Interviewer: The target here is a HIT domain-containing protein, possibly one domain of a longer chain, with this sequence: MTLFSKIVAGEIPSYRCAENEEFYAFLDISPLSQGHTLVIPKREEDYFFDLTDEELSRMMVFTKRVARAIKTAFPCLKVGMAVLGLEVNHAHIHLVPMKTEGDMDFRKEKLQLSAEEMQQTAHKILTTFEAEK
The starting design is a minibinder of 78 residues: MSRVERALRLAYEFKREMRRNPAEARELRIEIKGLVQFYLQDLGSREEVRALLDAVDRDNTEKTIRYLRRFEAAVRRR

Co-folded model of the target and the binder:
Amino acid sequence: MTLFSKIVAGEIPSYRCAENEEFYAFLDISPLSQGHTLVIPKREEDYFFDLTDEELSRMMVFTKRVARAIKTAFPCLKVGMAVLGLEVNHAHIHLVPMKTEGDMDFRKEKLQLSAEEMQQTAHKILTTFEAEK
Amino acid sequence: MSRVERALRLAYEFKREMRRNPAEARELRIEIKGLVQFYLQDLGSREEVRALLDAVDRDNTEKTIRYLRRFEAAVRRR
Repeated sequence: MTLFSKIVAGEIPSYRCAENEEFYAFLDISPLSQGHTLVIPKREEDYFFDLTDEELSRMMVFTKRVARAIKTAFPCLKVGMAVLGLEVNHAHIHLVPMKTEGDMDFRKEKLQLSAEEMQQTAHKILTTFEAEK
Repeated sequence: MSRVERALRLAYEFKREMRRNPAEARELRIEIKGLVQFYLQDLGSREEVRALLDAVDRDNTEKTIRYLRRFEAAVRRR
């Protein structure tokens, strides 16, 4: 069972931003910017490009909705998207609120946000996500 | 097992795995950080918690273990 599968199961806590039957979105605890969110399939799959065409299609629609919620919840120019996958052996998409391209520099020092800031950030994204259709 | 005791076990495992199994070590770092952030913040001052989280982020295993031992001692004094 991967780290992210434990998060989906509730065995490890997370700052939930969005969820449906197949996908889960939660804040990265080492964020590049406030609102940096991870989108994962609930089905355990290591390599993002081993997901089925159907899963990828549905995942991208869910991801679009999450990105819209992030952009509405936080003033940014655009939400950047990246797939990397070397840190955790569970397929995941990074969604990063950007004001400059430098906000997507994964080598830079990560933010340290308080638990309260993280909870407020996730709550704002979640309520925005739930209000969208 | 208490959450601080679990965090210590993971920190020692991280120290062992850092060079042998980098991917596994990275997952351990994330789990340690989550435990501290969600469950262990009341065991030290705000400064101590920030220093512990910084040590985890920088893969400073010696400092990570040192701070977690202080937190464990704080639990035992209760």
What is this target, and where does the binder sit?

Designer: HIT proteins are named for a histidine triad motif, and many act on nucleotides. The site combines greasy side chains (L3, I7, I12, F26, I29), a loop with P13, S14 and Y15, an acidic residue at E87, and a stretch from Q112 to M118. The binder covers it mainly with its helix 2, helped by helix 3. The structures are models, and every verdict on binding is likewise computed, from how a structure prediction model rates the interface; nothing here is measured.

Interviewer: The first variant changes K to W at position 33 and R to K at position 58. What happens?

Designer: It is expected to be a far weaker binder, so the starting design remains the working design. In helix 2, K33 lies against the target's I29 and hydrogen-bonds to S30 and to the backbone of I29. R58, in helix 3, only grazes E109. With both changes the model settles on no reliable placement. W is bulky and lacks lysine's charged end, which may be why it cannot stand in for K33, though the pair is not separated.

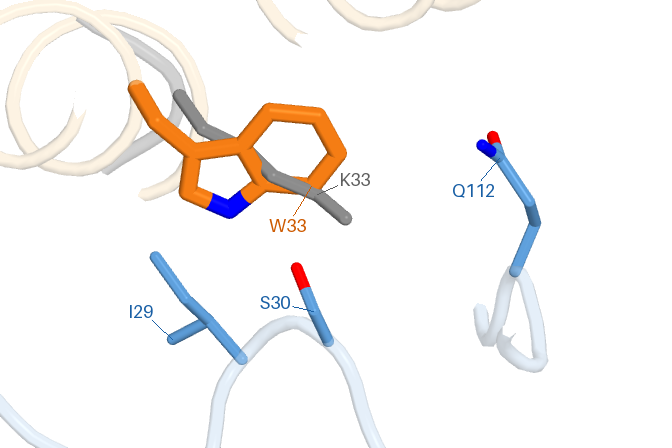
Close-up of K33W, with the old side chain in gray, the new one in orange and target residues I29, S30 and Q112 in blue. Here and below, any dashes link polar atoms that lie close in one sampled model; the text follows the consensus of the predictions, so the two can differ.

Interviewer: Next, G to F at position 34 and Q to N at position 37, both in helix 2. How does that compare?

Designer: Predicted affinity increases by a large margin, and both changes are carried forward. G34 has no side chain and makes only slight contact with I29. F34 packs against the target's I7, I12, S14, F26 and I29, a good match of greasy ring to greasy surroundings. Q37 hydrogen-bonds to the backbone of L113; N37 instead bonds to Y15 and rests on Y15 and I29. The new phenylalanine probably matters, but the two arrive together.

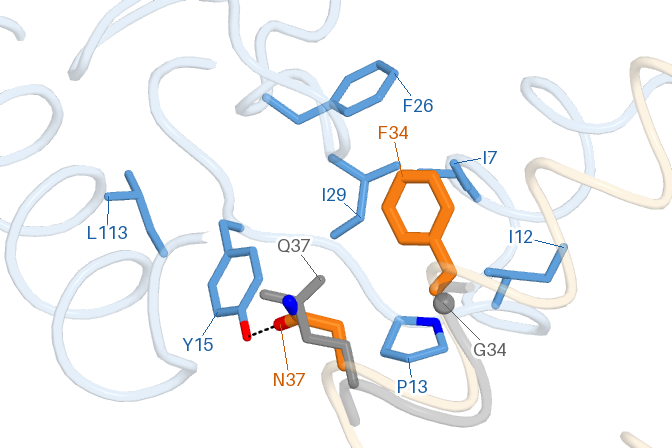
Close-up of G34F and Q37N, with target residues I7, I12, P13, Y15, F26, I29 and L113.

Interviewer: From that working design, R becomes K at position 26 and F becomes L at position 38. Better or worse?

Designer: Far weaker, by the prediction, so neither change is kept. R26 hydrogen-bonds to the backbone of the target's L86 and lies on E87; K26 is left with only light contacts there. F38 packs on P13, S14 and Y15, while L38 reaches only P13 and Y15. The whole binder also shifts, and E27 loses its contacts with L3. Losing an aromatic ring beside proline and tyrosine may contribute, but so may the loss at position 26.

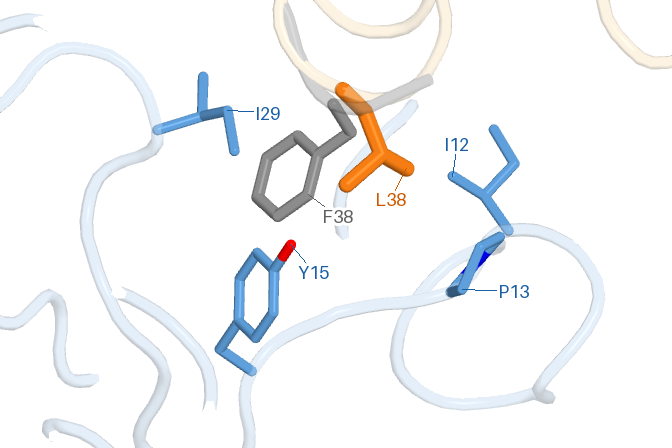
Close-up of F38L, the old binder laid onto the new pose, with target residues I12, P13, Y15 and I29.

Interviewer: What about R to F at position 29 together with E to Q at position 31?

Designer: This variant is expected to be a much weaker binder, and the working design stands. R29 forms a salt bridge with the target's E87, and E31 forms one with K6 while packing on L3 and I12. Both new side chains are uncharged, so neither salt bridge can form. That is a likely reason the model no longer finds a dependable pose, without showing which loss matters more.

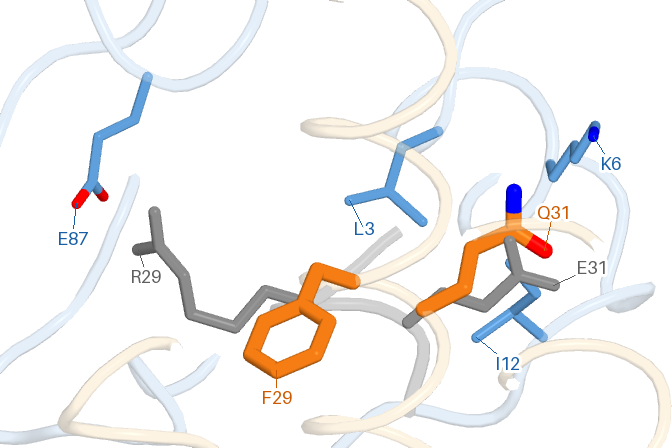
Close-up of R29F and E31Q, with target residues L3, K6, I12 and E87.

Interviewer: Position 31 comes up again, E to L, now with N to T at position 37. Does a greasy residue suit it?

Designer: Predicted affinity decreases, plainly but less drastically, and the variant is dropped. L31 still packs on the target's L3 and I12 but gives up the salt bridge with K6. T37 merely brushes Y15 and I29, where N37 holds a hydrogen bond to Y15. Small new contacts appear elsewhere, while E27 loses its hold on L3. The lost polar contacts may outweigh the gains; the shares of the two changes stay unknown.

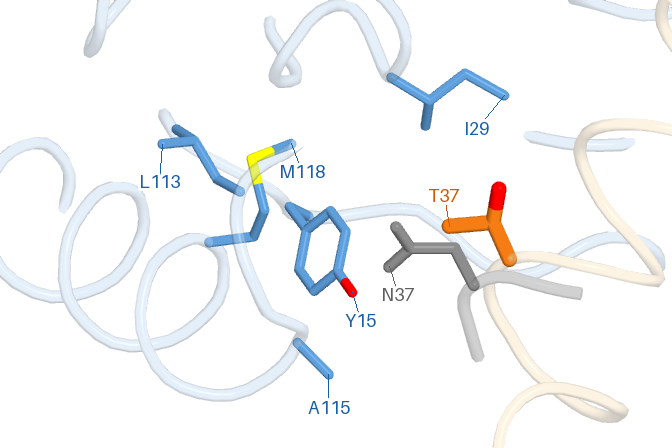
Close-up of N37T, with target residues Y15, I29, L113, A115 and M118.

Interviewer: Now V replaces both K at position 33 and F at position 38. What does the model make of it?

Designer: It predicts a far weaker binder, with no trustworthy placement, so K33 and F38 stay. K33 offers a long stem against the target's I29 and a polar end to S30; F38 covers P13, S14 and Y15. Valine is short, with neither a charge nor a ring, so it plausibly fails to replace either one.

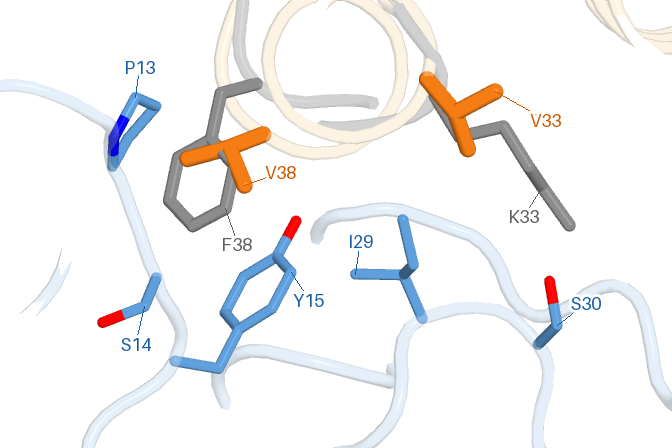
Close-up of K33V and F38V, with target residues P13, S14, Y15, I29 and S30.

Interviewer: How about E in place of K at position 33, plus E in place of Q at position 41?

Designer: Predicted affinity falls sharply, and the working design is unchanged. K33 is in contact with the target's I29 and S30, while Q41, near the end of helix 2, only skims S114 and A115. With two glutamates the pose becomes unreliable. At position 33, E is shorter than K and opposite in charge, which may cost both the packing and the hydrogen bond, but Q41E could share the blame.

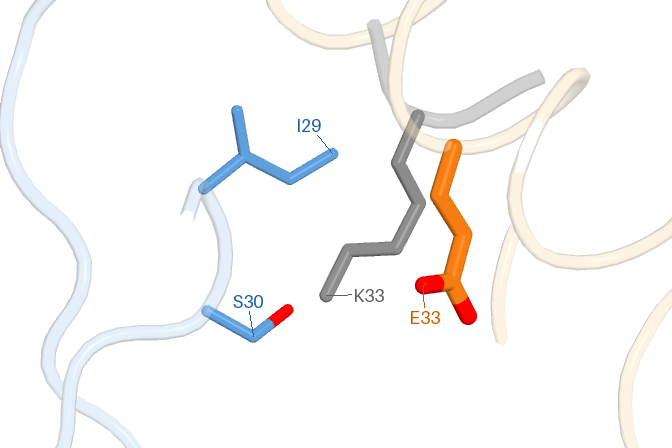
Close-up of K33E, with target residues I29 and S30.

Interviewer: Then E to R at position 31 and N to F at position 37. Does the larger ring help?

Designer: Not in the prediction: this is a far weaker binder, and it is set aside. F37 packs on the target's Y15, I29 and M118, more surface than N37 covers, but it has no hydrogen bond to Y15. R31 loses the salt bridge with K6, as expected when both residues are positive, and only just meets L3. E27 lets go of L3 as well. Extra greasy contact evidently does not compensate for the combined losses.

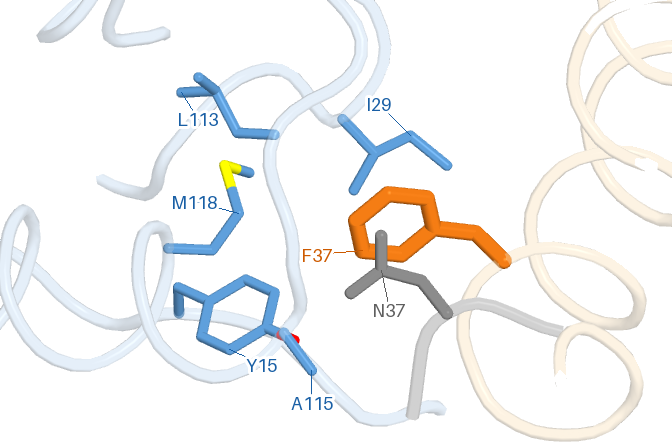
Close-up of N37F, with target residues Y15, I29, L113, A115 and M118.

Interviewer: Position 33 once more: K to R, which keeps the charge, with Q to T at position 41. And this one?

Designer: Again it is expected to bind far more weakly, so K33 and Q41 remain. R33 keeps the hydrogen bond to the target's S30 and adds one to the backbone of I29, but no longer packs on I29. T41 makes no lasting contact, and N37 loses touch with Y15. Charge and hydrogen bonding alone seem insufficient at position 33, though T41 may also play a part.

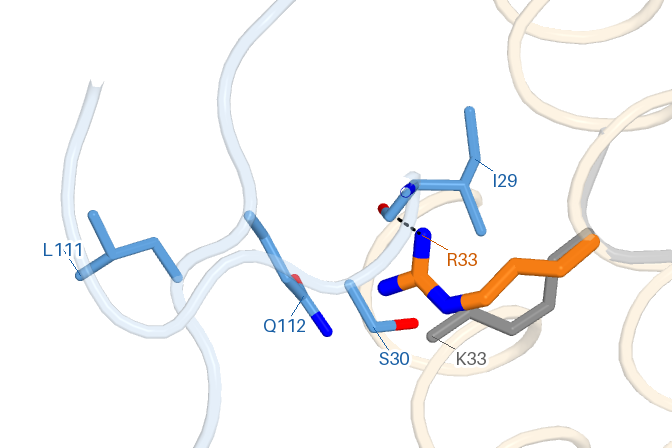
Close-up of K33R, with target residues I29, S30, L111 and Q112.

Interviewer: Consider E to A at position 27 and F to Y at position 34. Any difference?

Designer: Essentially none; predicted affinity is about level, so the variant is not adopted. E27 hydrogen-bonds to the backbones of the target's L3 and N89, and A27 cannot. Y34 keeps all of F34's packing and adds a hydrogen bond to the backbone of L27. A loss at one position may be cancelling a gain at the other, but only separate variants could show that.

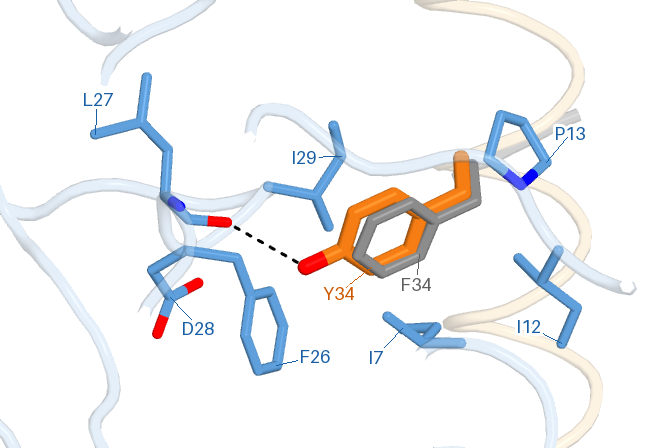
Close-up of F34Y, with target residues I7, I12, P13, F26, L27, D28 and I29.

Interviewer: F to Y at position 38 comes next, with L to F at position 53 in helix 3. Where does that land?

Designer: It is expected to be a stronger binder, and it becomes the working design. Y38 packs on the target's P13, S14 and Y15 just as F38 does, and F53 stays on Q112 as L53 does. Around them, L35 now packs on P13, and N37 adds a hydrogen bond to the backbone of L113. Keeping an aromatic ring at position 38 fits the site, but the direct contacts do not explain the gain.

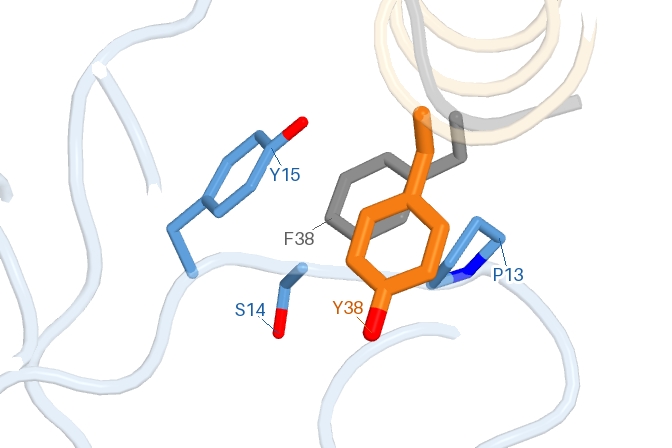
Close-up of F38Y, with target residues P13, S14 and Y15.

Interviewer: On top of that, E to D at position 27 and R to N at position 50?

Designer: Predicted affinity increases again, and both changes carry forward. D27 still packs on the target's L3 but loses the hydrogen bonds to the backbones of L3 and N89. N50, in helix 3, lies on Q112 as R50 does. The visible gains are elsewhere: R46 forms a salt bridge with E117, and F53 reaches I29. Those may account for the improvement, since the edited positions themselves gain nothing.

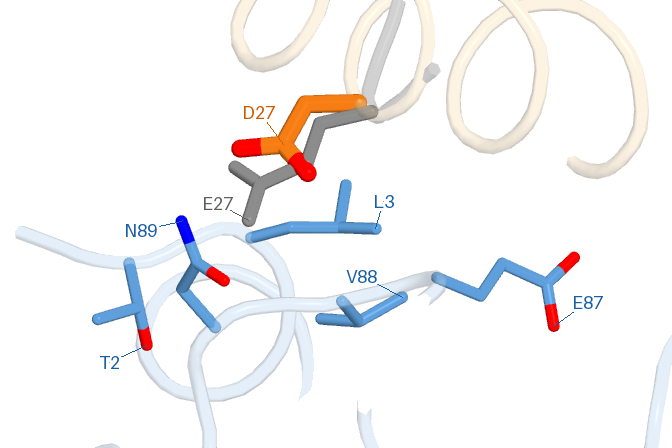
Close-up of E27D, with target residues T2, L3, E87, V88 and N89.

Interviewer: What if R becomes M at position 6, in helix 1, and L becomes E at position 35?

Designer: The result is a weaker predicted binder, and the working design holds. R6 hydrogen-bonds to the backbone of the target's E11; M6, which has no polar end to do so, makes no steady contact. E35 still packs on P13, as L35 does. The lost hydrogen bond is the clearest deficit, though L35E may contribute too.

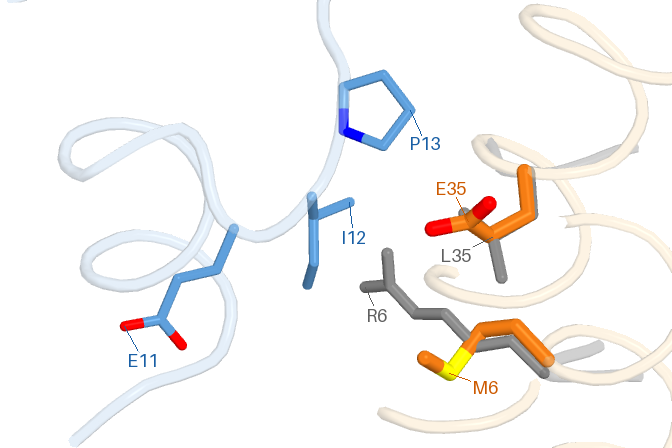
Close-up of R6M and L35E, with target residues E11, I12 and P13.

Interviewer: Now N to G at position 37 and Q to L at position 41. How does it fare?

Designer: Much worse: it is expected to be a far weaker binder, with no dependable pose, and it is rejected. N37 hydrogen-bonds to the target's Y15 and to the backbone of L113, and packs on I29. Glycine has no side chain to do any of this. Q41 has only light contacts with S114 and A115, so G37 looks the likelier problem, but L41 is not cleared.

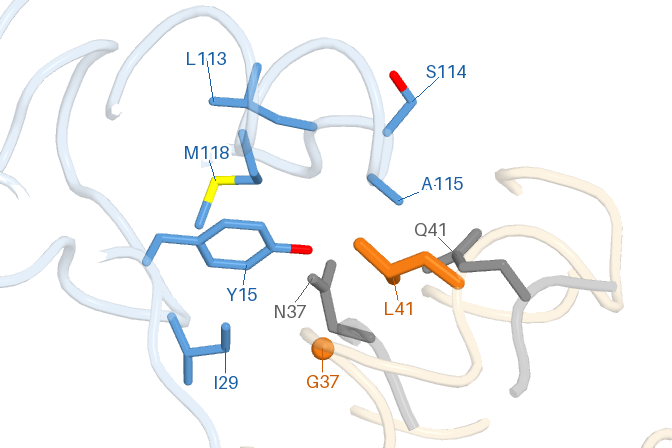
Close-up of N37G and Q41L, with target residues Y15, I29, L113, S114, A115 and M118.

Interviewer: This variant moves away from the contact surface: V to L at position 56 in helix 3, and K to E at position 63 in helix 4. Does it matter?

Designer: It does in the prediction: affinity increases, and the variant becomes the working design. Neither position steadily touches the target, before or after. Q41 now packs on S114, and R46 adds a hydrogen bond to the backbone of Q112. How the two changes lead to that is not something the contacts explain.

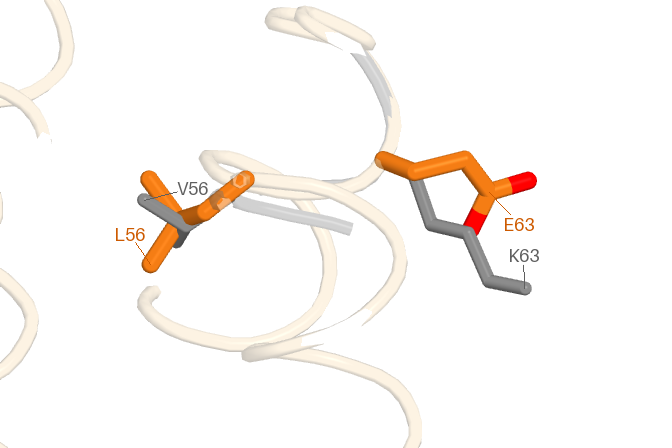
Close-up of V56L and K63E, where no target residue is close enough to be drawn.

Interviewer: And N to F at position 37 with Y to Q at position 38?

Designer: Predicted affinity drops steeply, the pose is lost, and the working design stays put. N37 bonds to the target's Y15 and to the backbone of L113, while Y38 packs on P13 and Y15. F37 cannot make those hydrogen bonds, and Q38 has no ring. Either change could hurt, and the model does not say which dominates.

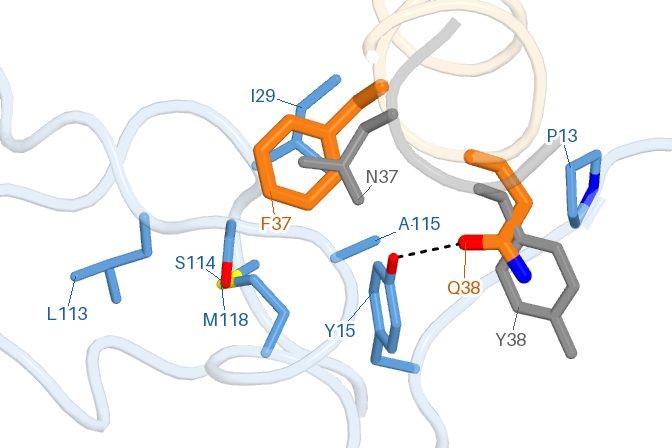
Close-up of N37F and Y38Q, with target residues P13, Y15, I29, L113, S114, A115 and M118.

Interviewer: Which design comes out on top?

Designer: The one carrying G34F, Q37N, F38Y, L53F, E27D, R50N, V56L and K63E. It is expected to be a far stronger binder than the start, with a confidently predicted interface. Its sequence is: MSRVERALRLAYEFKREMRRNPAEARDLRIEIKFLVNYYLQDLGSREEVNALFDALDRDNTEETIRYLRRFEAAVRRR

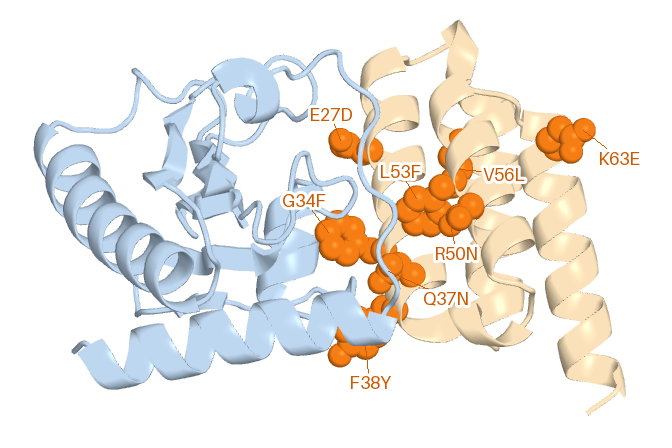
The whole final complex, target in pale blue and binder in pale orange, with side chains that differ from the start as orange spheres.

Interviewer: So what does this target want from a binder?

Designer: The predictions favor a helix with an aromatic ring at position 34, set among I7, I12, F26 and I29; F and Y both pack there. Position 38 favors a ring too, against P13 and Y15, as variants with L, V or Q all do worse. Position 37 favors a small polar side chain that can hydrogen-bond, and N fares better than T, F or G. Position 33 favors K, which combines packing on I29 with a hydrogen bond to S30; W, V, E and R all fall well short. Arginines suit the acidic and backbone sites: R26 and R29 at E87, R46 at E117, R6 at the backbone of E11. At position 31, E is the safest choice, since Q, L and R all come with losses.

What to avoid is trading these polar contacts for grease, or the rings for smaller side chains. Position 27 looks more tolerant. Every one of these variants pairs two changes, so each lesson is a leaning, and whether any of these designs really binds remains unknown.